The target is a putative glutaredoxin, a member of a family of small redox proteins. Its binding site is a mostly helical surface mixing hydrophobic, polar and charged side chains, beside an acidic C-terminal tail.

Target sequence: MGIHVLVRTTPPCGYCVKTKALLDMKGLAYTTEDHETPERVEAFKNAGHRSFPRVFIDDELIGGFDELQAHLQDKSSGDDDF

Starting antibody Fv: VH: QVQLQESGPGLVKPSETLSLTCTVSGFRARLNFWHWVRQAPGKGLEWLGVILGVDLTYYNTPFTSRLTISVDTSKNQFSLKLSSVTAADTAVYYCARQKLSYLDHWGQGTLVTVSS VL: EIVLTQSPDFQSVTPKEKVTITCRASQSVGSYLHWYQQKPDQSPKLLIKHATTLHSGIPSRFSGSGSGTDFTLTINSLEAEDAATYYCQQDLSLLGTFGQGTKLEIK

This is the structural model for those sequences.
């Protein structure tokens, strides 16, 4: 499972931080691409993305934090985990 | 069955440190996002801060110099320390769990009075 | 910092009335706005999540609407047990914030 996350750290992006924290808690390996410069933000918008973070699993766009959490949840209760 | 229970001294002297613990059952403390929220008597809810997992913390701006939130994974607890308290810190203190973007489980709350 | 301003601060209401409470955010929070109900001497209880979705077990007389900066909580036919304080809360930022609260009392 290849997880790649488009993030922004400057200024801080709250759901980018939460998304990394969720992946770390689950012990899942992931890569990030930080969009700190105007050129990288422009490329992000030109690719049609509207908000950070953007999460890809096996090159498929899953969405943001809420979509990632829903994608990872496969337990009936979910009481112990996000 | 999820339960959160706040515990700690109900009376704290001015200038001292307020220390509370939230004991968690039904969730693993290291695998969740944990919040502290307080409510002064007759006043509204005031968000204090969050710990993401075991060591990543974010605090409400007025509290950045006085507030510490931590997790003890061996006891399945998370804690609040608020230093240099005054009467303005008298409040009911709640611990809460974040699910998605909202707080779905809350403790019962514990009153802490700051008085000489 | 995102500031949430509720209106009104207090309202005396009659059973069976339709009641509306507003929450205005100082900048857009999208749909990351939630409503909580707090009865006297109780912990807050989640009422509406993501602006419009009723939480499990919440009566259908409650509804939420809005997105961005302007949000409304509606109680379509008020019941006596709805006397409580209502809070909006945003979680778009890491520094989650609450509105100041709206207290409803039965007349």
């Amino acid at each position: 499972m290849g997880i790649h996350v488009l993030v922004r750290t400057t200024p801080p992006c709250g759901y980018c931080v939460k998304t990394k924290a969720l992946l770390d808690m689950k012990g899942l390996a992931y890569t990030t691409e930080d969009h700190e410069t105007p050129e990288r933000v422009e490329a992000f918008k030109n690719a049609g993305h509207r908000s950070f973070p953007r999460v890809f699993i096996d090159d498929e766009l899953i969405g943001g934090f809420d979509e990632l959490q829903a994608h990872l949840q496969d337990k009936s209760s979910g009481d112990d985990d996000f | 069955q999820v339960q959160l229970q706040e515990s700690g001294p109900g009376l704290v002297k001015p200038s001292e440190t307020l220390s509370l613990t939230c004991t968690v059952s039904g969730f693993r403390a290291r695998l969740n996002f944990w919040h502290w929220v307080r409510q002064a008597p007759g006043k509204g809810l005031e968000w204090l801060g969050v710990i993401l997992g075991v060591d990543l913390t974010y605090y409400n701006t007025p509290f950045t110099s006085r507030l510490t939130i931590s997790v003890d994974t061996s006891k399945n607890q998370f804690s609040l320390k608020l230093s240099s308290v005054t009467a303005a810190d008298t409040a009911v203190y709640y611990c809460a769990r974040q699910k998605l973007s909202y707080l779905d489980h809350w403790g019962q709350g514990t009153l802490v009075t700051v008085s000489s | 910092e995102i500031v949430l301003t509720q209106s009104p601060d207090f309202q005396s209401v009659t059973p069976k009335e339709k009641v509306t409470i507003t929450c205005r955010a100082s900048q857009s929070v999208g749909s990351y706005l939630h409503w909580y109900q707090q009865k006297p001497d109780q912990s807050p209880k989640l009422l509406i999540k993501h602006a419009t979705t009723l939480h499990s077990g919440i009566p259908s007389r409650f509804s939420g609407s809005g997105s961005g900066t302007d949000f409304t909580l509606t109680i379509n036919s008020l019941e006596a047990e709805d006397a409580a304080t209502y809070y909006c809360q945003q979680d778009l930022s890491l520094l989650g914030t609450f509105g100041q609260g709206t207290k409803l009392e039965i007349k």

Binder residues are marked HC (heavy chain) or LC (light chain) and numbered sequentially along each chain; unmarked residues are the target's. All structures, and every gain, loss or tie in binding, are computed rather than measured.

At the start, HC Phe33 lies against target Lys18, Ala21, Met25, Phe65 and Phe82, while LC Asp91 hydrogen-bonds to Tyr15 and forms a salt bridge with Lys18.

## Variant 1

HC Lys99 in CDR-H3 grazes Phe82, and LC Gly30 in CDR-L1 has no stable contact. What do HC Lys99→Tyr and LC Gly30→Glu do?

Prediction: Predicted binding is much stronger, and both substitutions are kept. The tyrosine rests against Gln69, the glutamate brushes Ser51, and HC Gln98 gains a hydrogen bond to Tyr15. A ring may cover the helix better than flexible lysine, though either substitution could contribute.

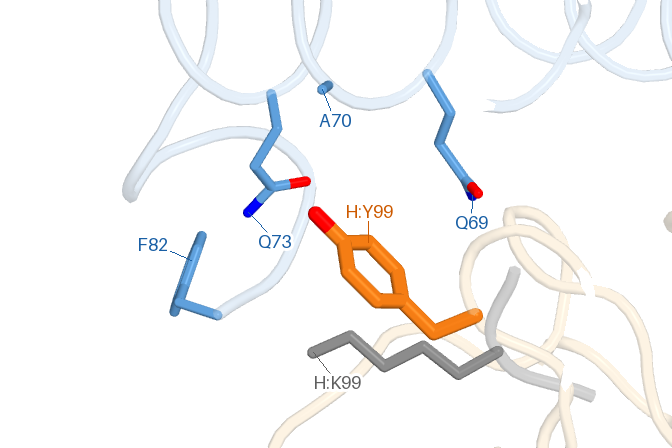
HC Lys99→Tyr near Gln69, Ala70, Gln73 and Phe82, with the old side chain gray, the new one orange and target residues blue. Only one of the repeated predictions is pictured each time, with dashes for its possible hydrogen bonds; the text follows the consensus of the predictions, so the two can differ.

## Variant 2

HC Arg28 in CDR-H1 now skims Asp79, Asp80 and Asp81, and LC Glu30 brushes Ser51. How do HC Arg28→Lys and LC Glu30→Gly fare?

Prediction: The variant is predicted to bind worse than the best design so far and is dropped. Lysine grazes only Asp79, glycine loses Ser51, and HC Phe27 no longer rests on Asp81. These small peripheral losses may add up.

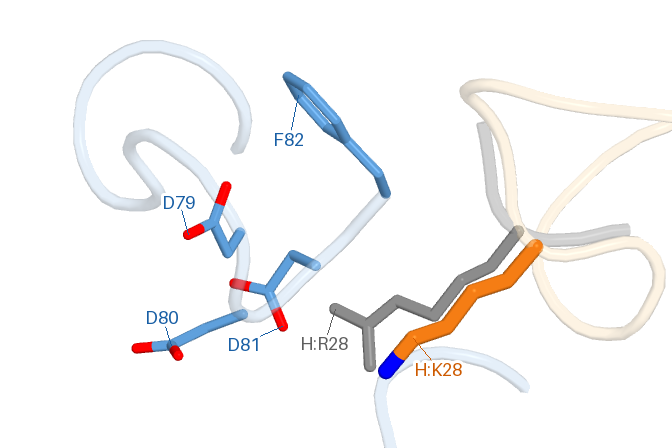
HC Arg28→Lys beside target Asp79 through Phe82.

## Variant 3

HC Ser101 lies against Tyr15 and hydrogen-bonds to Asp66, while LC Leu92 in CDR-L3 skims Gly14 and Tyr15. What follows from HC Ser101→Thr and LC Leu92→Asn?

Prediction: Predicted binding is weaker, so neither stays. Threonine still meets Tyr15, but the bonds to Asp66 disappear, as does the one from HC Gln98 to Tyr15. The added methyl group may shift CDR-H3.

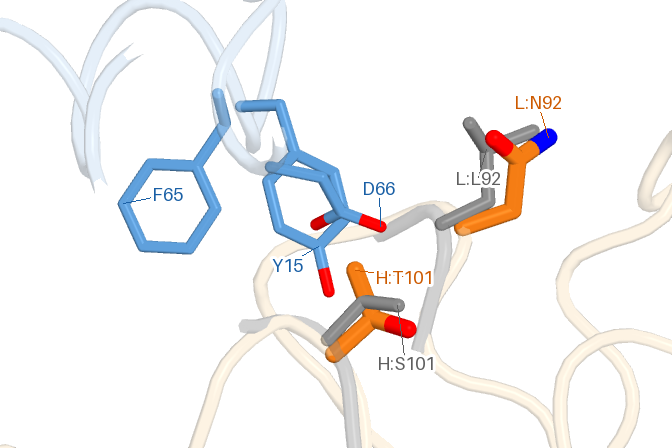
HC Ser101→Thr and LC Leu92→Asn with target Tyr15, Phe65 and Asp66.

## Variant 4

HC Leu100 contacts Asp66 and Gln69, with a backbone hydrogen bond to the latter; LC Leu33 has no stable target contact. What about HC Leu100→Lys with LC Leu33→Phe?

Prediction: This variant is predicted to bind better and becomes the best design so far. Lysine keeps the Asp66 contact and backbone bond, although HC Ser101 loses its bonds to Asp66. A long polar side chain may suit this polar patch, or the phenylalanine may act indirectly.

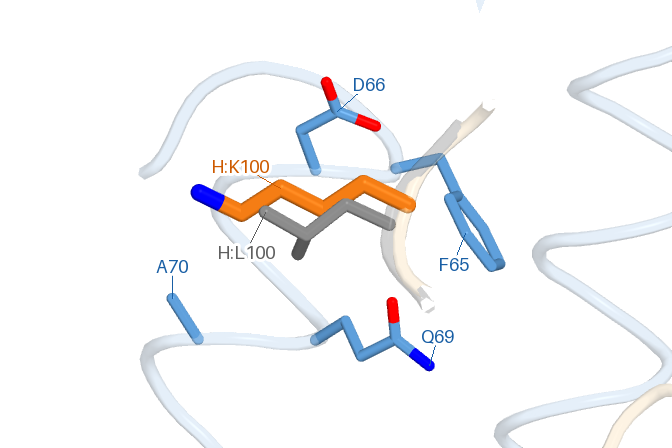
HC Leu100→Lys among target Phe65, Asp66, Gln69 and Ala70.

## Variant 5

HC Lys100 touches Asp66 and has a backbone bond to Gln69, while LC His50 in CDR-L2 hydrogen-bonds to Asp66. How does binding respond to HC Lys100→Thr and LC His50→Asn?

Prediction: Predicted binding is weaker, and both are discarded. Threonine contacts Asp66 and Gln69 without the backbone bond, and asparagine only grazes Asp66. Neighboring residues gain hydrogen bonds, but LC Asp91 loses its salt bridge to Lys18, suggesting an unfavorable shift across the interface.

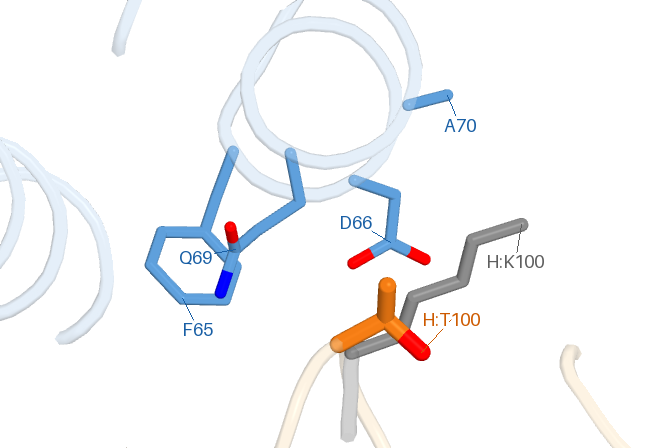
HC Lys100→Thr near target Asp66 and Gln69.

## Variant 6

HC Arg30 rests on Phe82, and HC Tyr58 in CDR-H2 on Val17. What happens with HC Arg30→Lys and HC Tyr58→Trp?

Prediction: The variant is predicted to bind much worse and is set aside. Lysine merely brushes Met25. Tryptophan adds a contact with Ala21, but HC Phe33 loses Ala21 and Met25, and HC Leu31 loses Met25. The larger ring may push these residues off the helix.

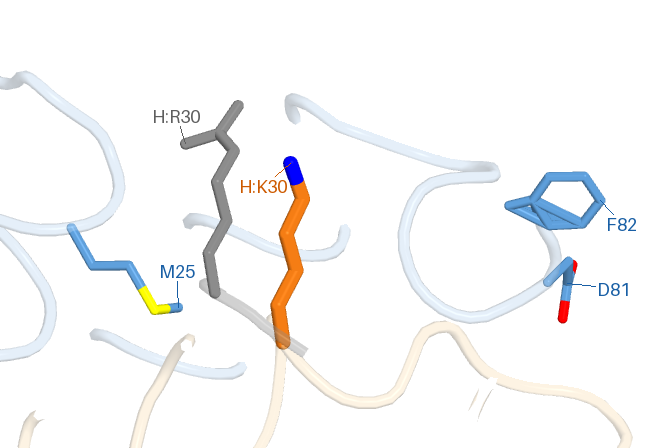
HC Arg30→Lys with target Met25, Asp81 and Phe82.

## Variant 7

LC His50 hydrogen-bonds to Asp66, and LC Leu94 covers Gly14, Val17 and Lys18. What is the effect of LC His50→Leu and LC Leu94→Asp?

Prediction: Predicted binding is much weaker, so neither is kept. The new leucine only skims Asp66, and aspartate makes no lasting contact. A short, charged side chain is probably a poor cover for the nonpolar surface around Val17.

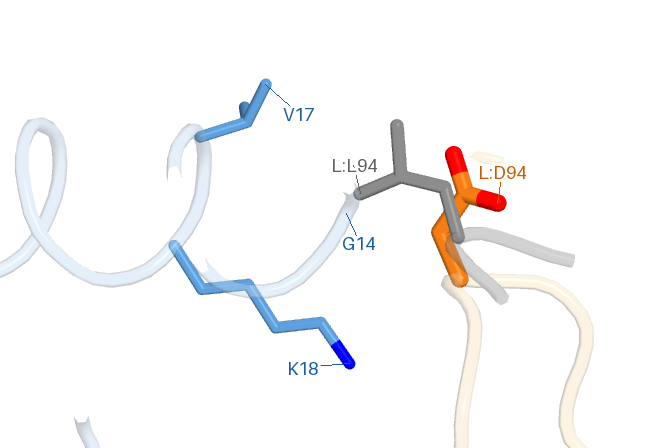
LC Leu94→Asp beside target Gly14, Val17 and Lys18.

## Variant 8

HC Arg30 contacts Phe82, HC Leu31 contacts Met25 and Phe82, and HC Asn32 grazes Met25. Where do HC Arg30→Glu, HC Leu31→Tyr and HC Asn32→His lead?

Prediction: Predicted binding is about the same, and the best design so far stands. Tyrosine holds Met25, while glutamate and histidine touch the target only lightly. The lost Phe82 contacts appear to matter little.

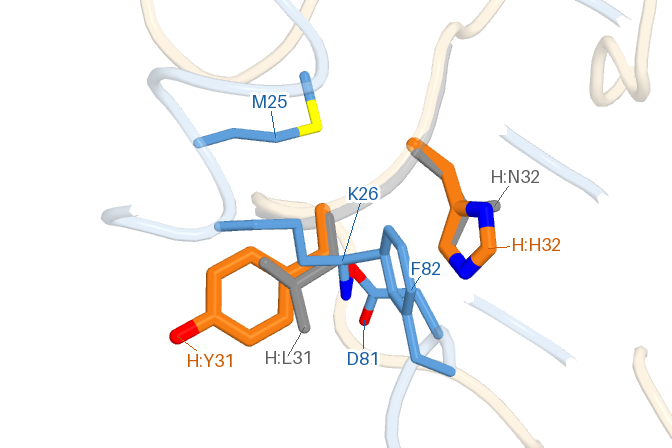
HC Leu31→Tyr and HC Asn32→His near target Met25, Lys26, Asp81 and Phe82.

## Variant 9

HC Arg28 now rests on Phe82, while HC Tyr99 lies against Gln69 and hydrogen-bonds to Gln73. What do HC Arg28→Lys and HC Tyr99→Lys change?

Prediction: The variant is predicted to bind worse and is dropped. HC Lys28 has no stable contact, and HC Lys99 only brushes Gln69 and Asp81. Lost contact at either position could be responsible.

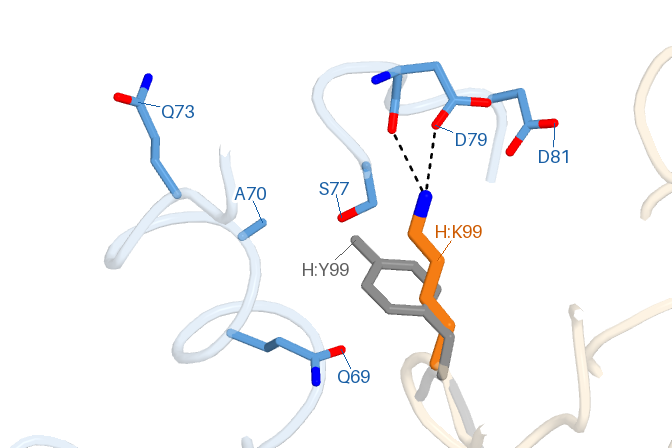
HC Tyr99→Lys with target Gln69, Gln73 and Asp81.

## Variant 10

HC Lys100 contacts Asp66 and has a backbone bond to Gln69; LC Ala51 and LC Gly96 make no lasting target contact. How do HC Lys100→Glu, LC Ala51→Gly and LC Gly96→Ser fare?

Prediction: Predicted binding is stronger, and all three carry forward. Glutamate keeps both contacts but puts a negative charge near Asp66, which loses its bond to LC His50. Neither new LC residue engages the target. The contacts do not explain the gain.

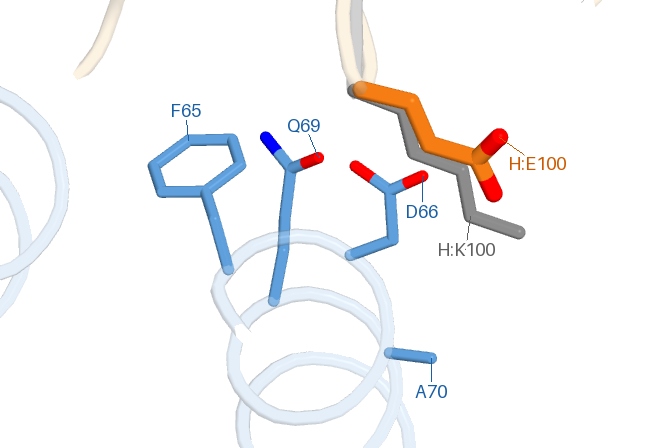
HC Lys100→Glu beside target Asp66 and Gln69.

## Variant 11

HC Leu31 lies against Met25 and Asp81, and LC Tyr32 against Tyr15. What comes of HC Leu31→Val and LC Tyr32→Met?

Prediction: The variant is predicted to bind about equally well and is not adopted. Valine keeps Asp81 but loses Met25. Methionine still covers Tyr15, suggesting that this contact does not require an aromatic ring.

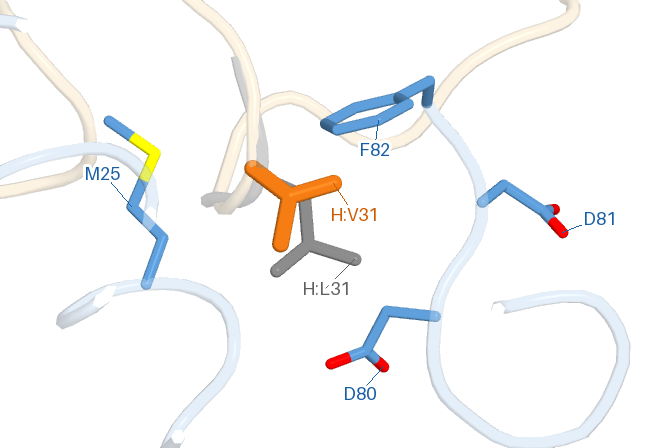
HC Leu31→Val near target Met25 and Asp81.

## Variant 12

HC Leu52 rests on Lys18 and Ala21, while LC Asp91 bonds to Tyr15 and pairs with the charge of Lys18. What about HC Leu52→His and LC Asp91→Tyr?

Prediction: Predicted binding is much weaker, and both are discarded. The antibody cannot be placed reliably, so its new contacts are unknown. Removing the charge partner of Lys18 while putting rings nearby plausibly disrupts the core.

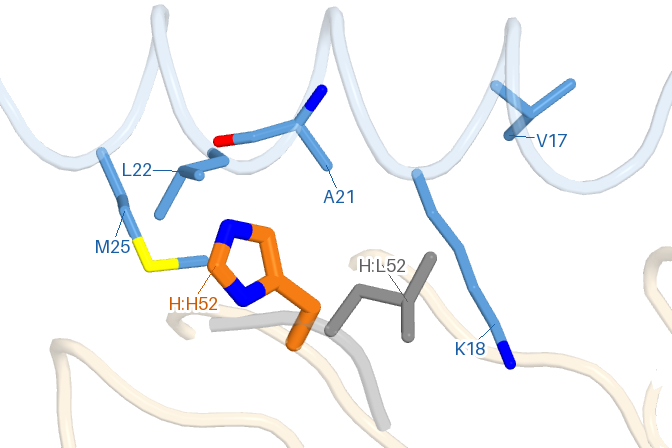
HC Leu52→His, overlaid on the earlier design's pose, with target Val17, Lys18, Ala21, Leu22 and Met25.

## Variant 13

HC Arg28 skims Asp81 and Phe82, and HC Tyr99 engages Gln69 and Gln73. What results from HC Arg28→Ser and HC Tyr99→Lys?

Prediction: Predicted binding is essentially unchanged, so the best design so far remains. Serine has no stable contact and lysine only grazes Gln69, while HC Phe27 gains Asp79. That gain may compensate, or the tyrosine may be dispensable in this setting.

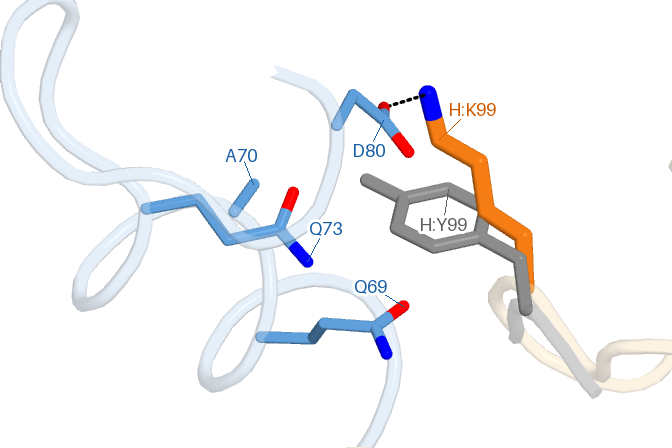
HC Tyr99→Lys among target Gln69, Ala70, Gln73 and Asp80.

## Variant 14

HC Arg28 skims the tail, HC Tyr99 meets Gln69 and Gln73, and HC Glu100 meets Asp66 and Gln69. What do HC Arg28→Val, HC Tyr99→Gln and HC Glu100→Val do together?

Prediction: The variant is predicted to bind worse and is set aside. HC Val28 brushes Phe82, and HC Gln99 grazes Gln69 with no bond to Gln73. HC Val100 keeps its position's contacts without the like-charge pairing, but any relief is apparently outweighed.

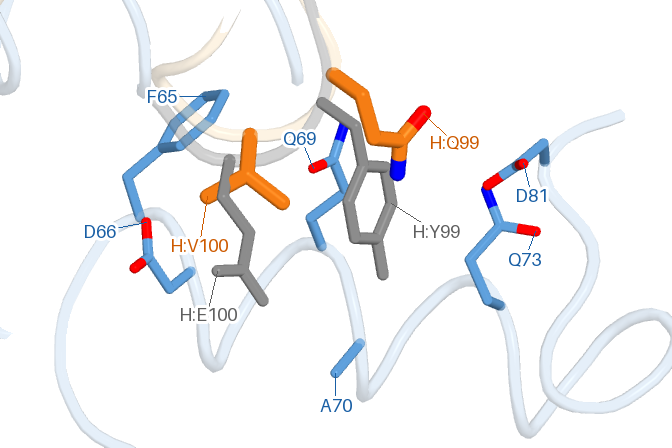
HC Glu100→Val and HC Tyr99→Gln near target Asp66, Gln69 and Gln73.

## Variant 15

HC Glu100 contacts Asp66 and Gln69, while HC Ser101 and LC Tyr32 both rest on Tyr15. How does binding respond to HC Glu100→Asp, HC Ser101→Ile and LC Tyr32→Asp?

Prediction: Predicted binding is much weaker, and none is kept. No reliable arrangement of the complex emerges. Isoleucine may crowd Tyr15 while LC Asp32 strips away its nonpolar cover, but the three effects cannot be separated.

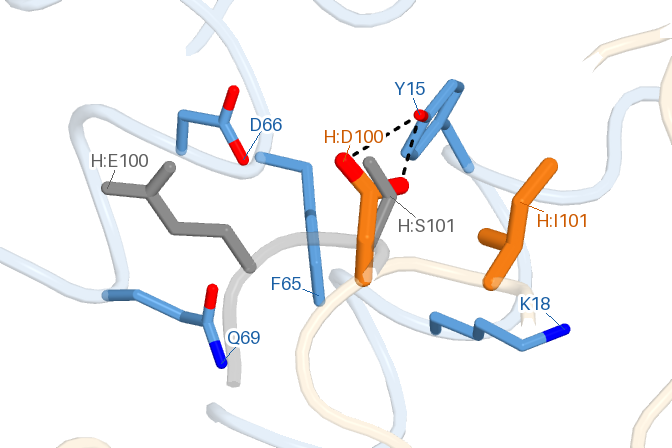
HC Glu100→Asp and HC Ser101→Ile with target Tyr15, Lys18, Phe65, Asp66 and Gln69.

## What the target wants

Variant 10 is the best overall and is predicted to bind much better than the start. It carries HC Lys99→Tyr, HC Leu100→Glu, LC Gly30→Glu, LC Leu33→Phe, LC Ala51→Gly and LC Gly96→Ser.

Final sequence: VH: QVQLQESGPGLVKPSETLSLTCTVSGFRARLNFWHWVRQAPGKGLEWLGVILGVDLTYYNTPFTSRLTISVDTSKNQFSLKLSSVTAADTAVYYCARQYESYLDHWGQGTLVTVSS VL: EIVLTQSPDFQSVTPKEKVTITCRASQSVESYFHWYQQKPDQSPKLLIKHGTTLHSGIPSRFSGSGSGTDFTLTINSLEAEDAATYYCQQDLSLLSTFGQGTKLEIK

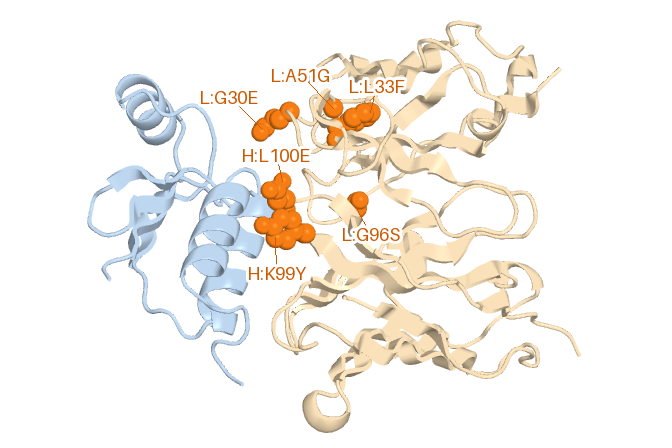
The final complex, with the target pale blue, the binder pale orange and side chains that differ from the start as orange spheres.

No substitution was tried alone, so each preference is an inference. The predictions favor hydrophobic cover from Gly14 to Met25, supplied by HC Phe33, HC Leu52, HC Tyr58 and LC Leu94. Tyr15 and Lys18 take polar partners in LC Asp91 and HC Gln98, with small HC Ser101 and a tyrosine or methionine at LC 32 against the Tyr15 ring.

Along Asp66, Gln69 and Gln73, the predictions lean toward tyrosine at HC 99, although one variant loses it without cost. HC 100 does best with a long polar side chain of either charge. Contacts with the target's tail look more flexible.

The predictions argue against charge at LC 94, extra bulk at HC 58 or HC 101, and replacing HC Leu52 and LC Asp91 together. Both variants that replace LC His50, and both with lysine at HC 28, are also predicted to bind worse.